How does a small protein grip a surface made of nonpolar side chains, exposed backbone and a few charges? Burying greasy groups helps, but any polar group buried with them needs a partner. The site here, a helical stretch and its neighboring loops on a sulfotransferase family protein from Methylobacteriaceae, poses this problem for a 63-residue minibinder. All structures and binding effects below are computed, not measured.

Target sequence: MILFNRELLFVHNPKTAGTSILRYLRSVLPEVQTAYIKTLGSNHPTLSLSVGYACGVLAQPPSAFKRVLVMTRNPFDREVSVYEHYRQNLQYDTIAEDLNSPVLLEAVRQAARMPFDAYLHWVWETHGTCDLWNTESYHRTEETFSLPQLAIVKVEEIETGLAAALQGVTLQDGEALPHINTTARRAAAAYYDEATLDIVRKSYAWMFRQGLYDEGDVPAVRLAATPSPPDDGGIEAEQPHGP

Starting binder: MKKKIYLVMGKNDDGTVSYYTYEGDKKEALLKFPTHADPGFLFEFEEIESLKNFIEYLEERLK

Structure prediction before any mutation:
């Protein structure tokens, strides 16, 4: 799913709390549009495809947007979330029914058969990266055009980051800003050793070179988990709305 | 009851890109989704002009 109006385009990067943000943006953006888009077993087109689609619908150039909003997430935490999601979603058939990618279907099957460290070694040895979604494609465009209105917001800093990114965008009365349940970070560090940390560092080297995250920023605290809903029409693990 | 327009596309094994349009419902469009493509895409449009604009965008980027 893609969400936009003439001023703002939201690019839904998988595994970055997109459901909460979508609900908020639907409530506060005038004349907002959404559309069904399917890619590699998900509804989340890349940055370049999202821009092209929205500009096609609006008959406007990319420069007409006041903001293009992308959410991002700590890559060590993201990979644990992806692994746990693959293990859970086999029983819900969402990925299996929608999968038209042999690469992703095999990754789901392998994640079901092995612990996280063995899974990361398998995916690295098989594909040369653990980032099977090519998440860089959500954070930047080809060098053929510039997108200076791009705002990248970290899930870990959503309240302040989202408020700052929406400055200058026309808003109507709607829901309050999203409040992600943040009682603690997930204990992603408990999944890793030095070899698997190195796999993530290599696979997401573009994030660290750009200073988006630090190679040593491995979350050491476990979130007080409420079980994620099994299916909401997306593949992403969304944080539940707290009690 | 307004029909939707779907652009279904995929990268073939030889590196070429194939696509076609389908007017109707989403379920029938998904049945024609190329099962061998990686990557494969399906886009939903309300208006034919939106689809034409998007194809022009894609053709610039596929050169």
């Amino acid at each position: 799913m893609i969400l936009f109006n003439r001023e703002l385009l939201f690019v839904h990067n998988p595994k970055t709390a997109g459901t909460s943000i979508l609900r908020y943006l639907r409530s506060v953006l005038p004349e907002v549009q959404t559309a069904y888009i399917k890619t590699l077993g998900s509804n989340h087109p890349t940055l370049s495809l999202s821009v092209g689609y929205a500009c096609g619908v609006l008959a406007q150039p990319p420069s007409a947007f006041k903001r293009v909003l992308v959410m991002t997430r700590n890559p060590f935490d993201r990979e644990v979330s992806v692994y746990e999601h693959y293990r859970q979603n086999l029983q819900y058939d969402t990925i299996a029914e929608d999968l038209n990618s042999p690469v992703l279907l095999e990754a789901v099957r392998q994640a079901a058969r092995m612990p996280f460290d063995a899974y990361l070694h398998w995916v690295w040895e098989t594909h040369g990266t653990c980032d099977l979604w090519n998440t860089e494609s959500y954070h930047r465009t080809e060098e053929t055009f510039s997108l200076p209105q791009l705002a990248i917001v970290k899930v870990e800093e959503i309240e302040t980051g989202l408020a700052a990114a929406l400055q200058g965008v026309t808003l109507q009365d709607g829901e309050a800003l999203p409040h992600i349940n943040t009682t603690a970070r997930r204990a992603a560090a408990a999944y890793y050793d030095e070899a698997t940390l190195d796999i993530v560092r290599k696979s997401y080297a573009w994030m660290f070179r750009q200073g988006l995250y630090d190679e040593g920023d491995v979350p050491a605290v476990r979130l007080a988990a409420t079980p994620s809903p099994p299916d909401d029409g997306g593949i992403e693990a969304e944080q539940p709305h707290g009690p | 009851m307004k029909k939707k327009i779907y652009l279904v596309m995929g990268k073939n094994d030889d590196g070429t890109v194939s696509y076609y349009t389908y007017e109707g419902d989403k379920k029938e469009a998904l049945l024609k989704f190329p099962t061998h493509a990686d990557p494969g895409f399906l886009f939903e449009f309300e208006e034919i002009e939106s689809l034409k604009n998007f194809i022009e965008y894609l053709e610039e980027r596929l050169k």

Each variant mutates the baseline, the best binder so far, which at first is the starting design.

Against the baseline, L42F/E44P/L58R is predicted to lose heavily on affinity, with no reliable bound structure. In the baseline, binder Leu42 and Glu44 lie against target Tyr36, and their backbones hydrogen-bond to target Lys38 and Tyr53, respectively. Proline may distort the binder's third strand, while arginine adds charge near target Leu49. Either could contribute.

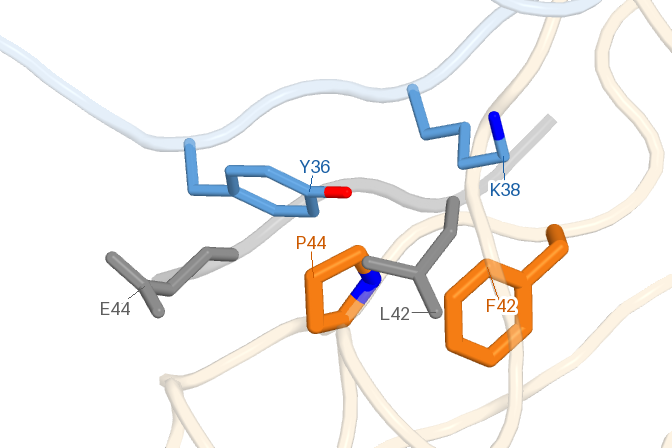
L42F and E44P, overlaid on the earlier pose near target Tyr36 and Lys38, with old side chains gray, new ones orange and target residues blue. Here and below, any dashes link polar atoms that lie close in one sampled model; the text goes by what most predictions agree on, which may be fewer bonds.

Predicted binding after G40Y/F45M/S50M: sharply reduced, with the placement uncertain. Binder Phe45 normally rests on target Tyr53, and Ser50 on target Val57. Methionine offers no aromatic face, and tyrosine may crowd the loop where Gly40 skims target residues 38 to 40.

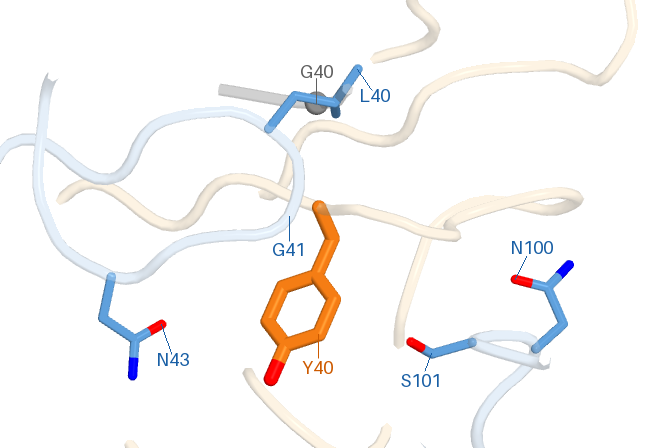
G40Y near target Leu40, Gly41 and Asn43.

For F43W/E44A/N53H, modelled binding is far weaker than the baseline's, and no trustworthy pose emerges. Binder Phe43 fits against target Ile37, Leu49 and Tyr53, where tryptophan may be too large. The variant also removes Glu44's side chain from target Tyr36 and replaces Asn53, which hydrogen-bonds to the backbone of target Gly56.

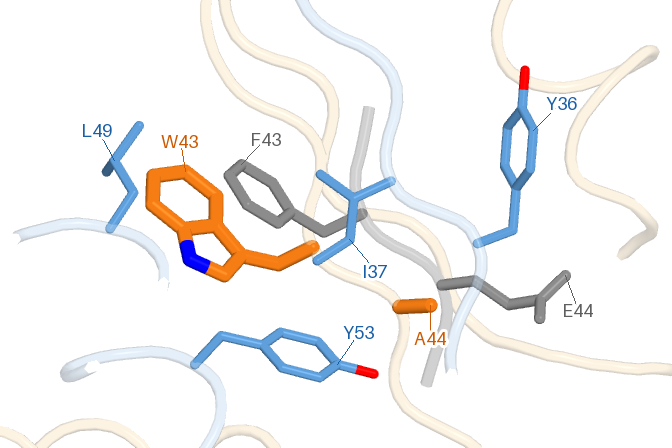
F43W and E44A, overlaid on the earlier pose near target Tyr36, Ile37, Leu49 and Tyr53.

Against the baseline, P39V/L58A loses badly on predicted affinity. The binder's new Val39 only grazes target Leu40, Ala58 gives up a faint contact with target Leu49, and binder Tyr57 loses its hydrogen bond to the backbone of target Ser48. These changes seem small for the loss, so the proline and leucine may be supporting the binder's own shape.

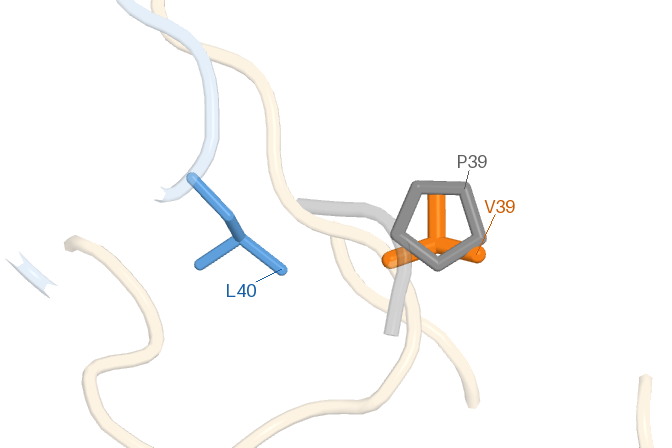
P39V near target Leu40, with the old binder overlaid on the new pose.

Computed binding after F54L/R61Y: greatly reduced, with no dependable pose. On the binder's second helix, Phe54 covers target Gly52 and Tyr53. Glycine leaves a flat patch that a ring may cover better than leucine can. Replacing Arg61 also removes a salt bridge to target Glu142 and the arginine's hydrogen bond to target Ser48, so the cause is ambiguous.

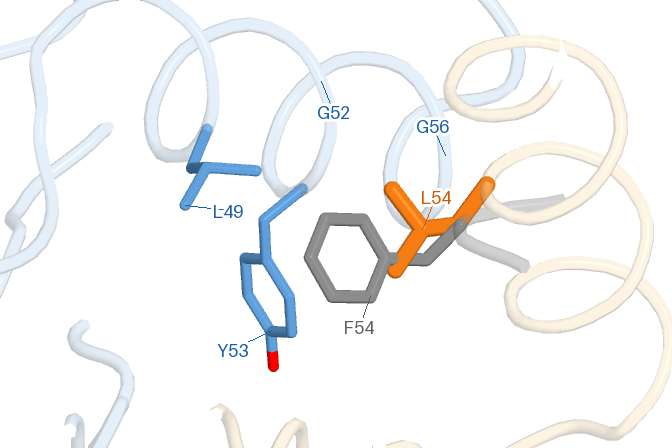
F54L near target Leu49, Gly52, Tyr53 and Gly56.

The F33T/L42W variant is expected to bind more weakly than the baseline. Binder Trp42 keeps leucine's contact with target Tyr36 and its backbone hydrogen bond to target Lys38, and adds packing against that lysine. Position 33 has no lasting target contact in either form. The contacts do not explain this loss.

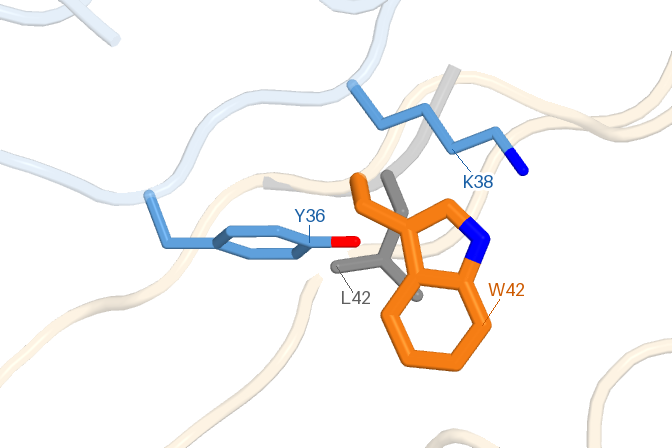
L42W near target Tyr36 and Lys38.

Against the baseline, F43K/E44R falls far behind on predicted affinity and cannot be placed reliably. Lysine would bring charge into the largely nonpolar patch that binder Phe43 occupies, probably a costly burial. Arginine simultaneously reverses the charge beside target Tyr36.

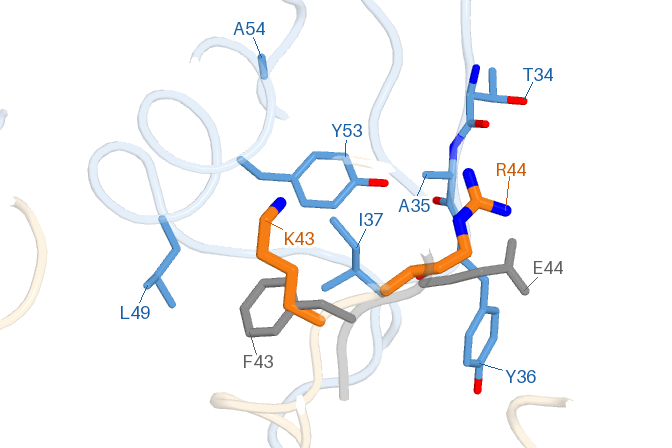
F43K and E44R, overlaid on the earlier pose near target Tyr36, Ile37, Leu49 and Tyr53.

Predicted binding after Y57F/R61Y: improved, making this the new baseline. Binder Tyr57 had hydrogen-bonded to target Ser48 and touched Gly52. Without the hydroxyl, Phe57 nestles against target Val51, Gly52, Pro62 and Phe145. Binder Tyr61 gives up arginine's polar contacts but keeps target Phe145, reaches Pro62 and makes a backbone hydrogen bond with Thr144. Binder Leu62 now meets target Ser48 and Glu142.

Broader nonpolar burial apparently outweighs the lost polar bonds, though neither mutation can be credited alone. Since R61Y is tolerated here, the earlier F54L/R61Y loss may reflect Leu54, or Tyr61 needing Phe57 beside it.

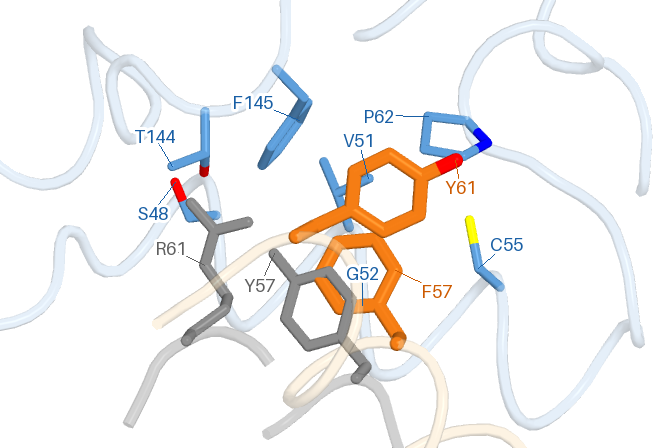
Y57F and R61Y near target Ser48, Val51, Gly52, Pro62, Thr144 and Phe145.

For N53F/F54N/Y61I, modelled binding is much weaker than this baseline's, and the pose is unresolved. Three contacts along the binder's helix are at stake. Phe53 cannot make asparagine's hydrogen bond to target Gly56, Asn54 puts a small polar group over target Gly52 and Tyr53, and Ile61 removes the ring from target Pro62 and Phe145.

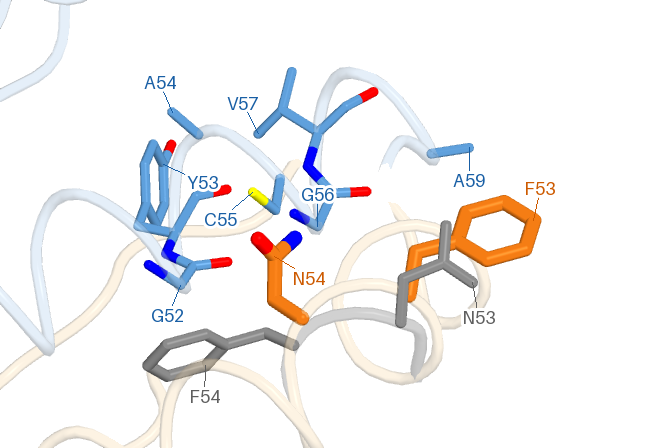
F54N and N53F, overlaid on the earlier pose near target Gly52, Tyr53, Gly56 and Val57.

Against the baseline, T16S/F41Y/F54L is predicted to lose substantially on affinity, again without a credible pose. Binder Thr16 has no regular target contact, whereas Phe41 sits against target Thr39, Ser42 and Leu49, where an added hydroxyl may fit poorly. Every variant replacing Phe54 has fared badly, suggesting that its ring matters, although it never changes alone.

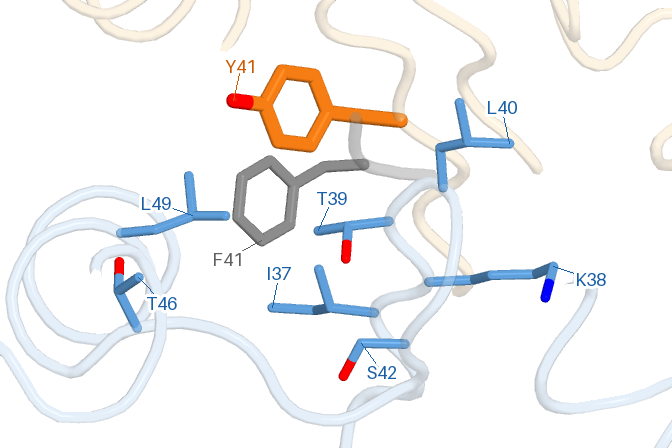
F41Y near target Thr39, Ser42 and Leu49.

Computed binding after P39K/F41K/E44Q: reduced. Binder Lys39 leans on target Leu40 more than proline did, and Gln44 preserves the backbone hydrogen bond to target Tyr53. Binder Lys41 still reaches target Thr39 and Leu49 but loses Ser42. A flexible, charged chain may be a poor substitute for a ring beside leucine.

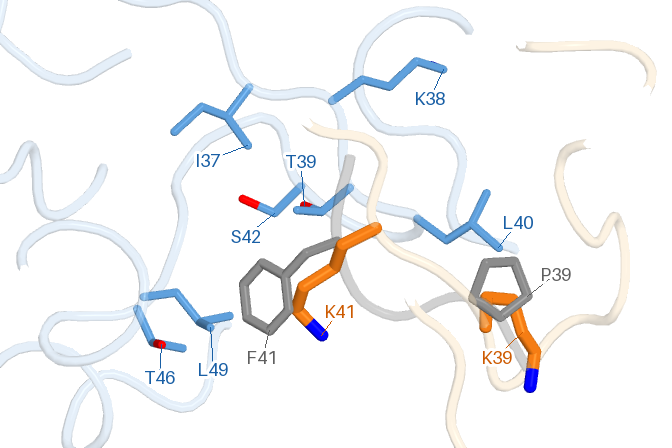
F41K and P39K near target Thr39, Leu40, Ser42 and Leu49.

The M9R/L30I/L51A variant is expected to bind more strongly than the baseline and replaces it. In the binder's first helix, Leu30 only brushed target Lys38, while Ile30 settles against target Leu40. Binder positions 9 and 51 make no sustained target contact before or after.

The pose also shifts. Binder Leu42 gains target Leu40, and binder Leu62 gains target Phe145. Meanwhile, binder Gly40 loses a backbone hydrogen bond with target Leu40, and binder Phe41 leaves target Thr39 and Leu49. Better nonpolar packing may explain the gain, but any of the mutations could drive the shift.

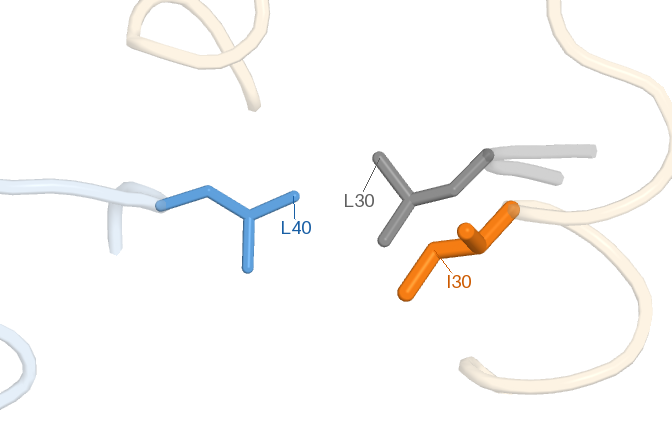
L30I near target Leu40, with the old binder overlaid on the new pose.

Against this baseline, K26E/F41Y loses on predicted affinity. Binder Lys26 scarcely reached target Leu40, whereas Glu26 forms a salt bridge with target Lys38. Binder Tyr41 grazes target Leu40 and Leu49, where phenylalanine had no stable contact. The added contacts do not explain the loss, though a salt bridge in water often yields little.

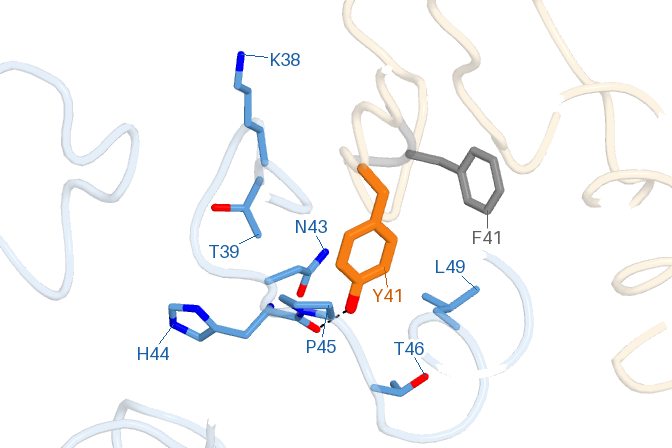
F41Y near target Lys38, Thr39 and Leu49.

Modelled binding after F33Q/G40S: essentially unchanged, so the baseline stays. Binder position 33 remains out of steady contact, and Ser40 skims target Thr39 and Leu40 as glycine did. Binder Leu42 slips off target Leu40 without evident cost, which suggests that contact is dispensable.

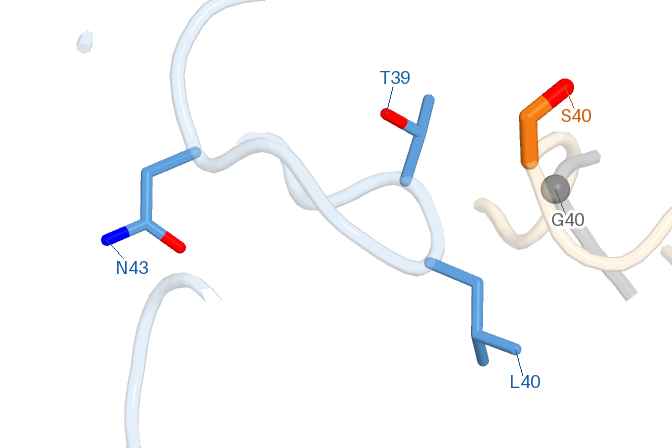
G40S near target Thr39, Leu40 and Asn43.

For F41Y/S50Q, predicted binding is weaker than the baseline's. Binder Tyr41 gains packing on target Thr39 and Leu49, and Gln50 keeps serine's contact with target Val57 while adding a hydrogen bond to its backbone. However, binder Leu62 loses target Phe145, so gains in one place may cost fit elsewhere. All variants carrying F41Y fall behind, though each includes other mutations.

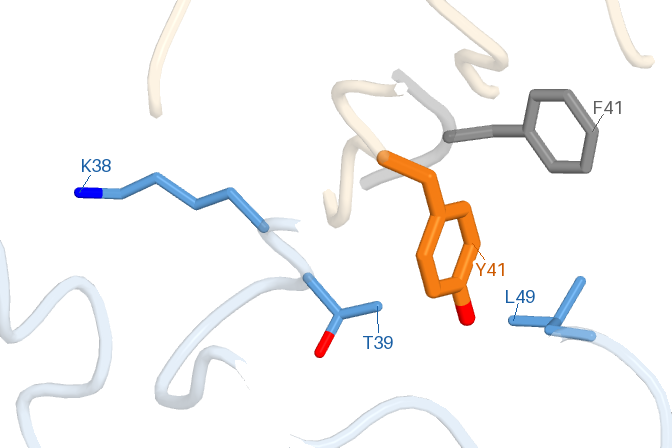
F41Y near target Lys38, Thr39 and Leu49.

The best design overall combines Y57F/R61Y with M9R/L30I/L51A. It is predicted to bind far better than the starting design, with a confidently modelled interface.

Final binder: MKKKIYLVRGKNDDGTVSYYTYEGDKKEAILKFPTHADPGFLFEFEEIESAKNFIEFLEEYLK

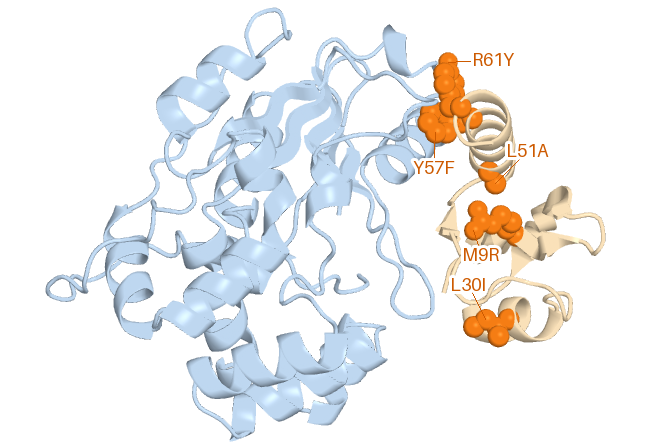
The final complex, with the target pale blue, the binder pale orange and side chains that differ from the start as orange spheres.

For this target, the predictions favor an aromatic core. Binder Phe43, Phe45 and Phe54 surround target Tyr53, with Phe43 also reaching Ile37 and Leu49, and Phe54 covering Gly52. Binder Phe57 and Tyr61 extend the contact over target Pro62 and Phe145. Aliphatic side chains suit the edges, with binder Ile30 on target Leu40 and binder Leu62 on target Phe145.

The retained hydrogen bonds involve backbone atoms, linking binder Glu44, Asn53 and Tyr61 to target Tyr53, Gly56 and Thr144, respectively. Small Ser50 suffices against target Val57. Although no mutation is tested alone, the predictions argue against replacing the rings at binder positions 43, 45 and 54, putting proline in the third strand, or using tyrosine or lysine at position 41. They also give no reason to add a salt bridge or hydrogen bond at the expense of nonpolar fit.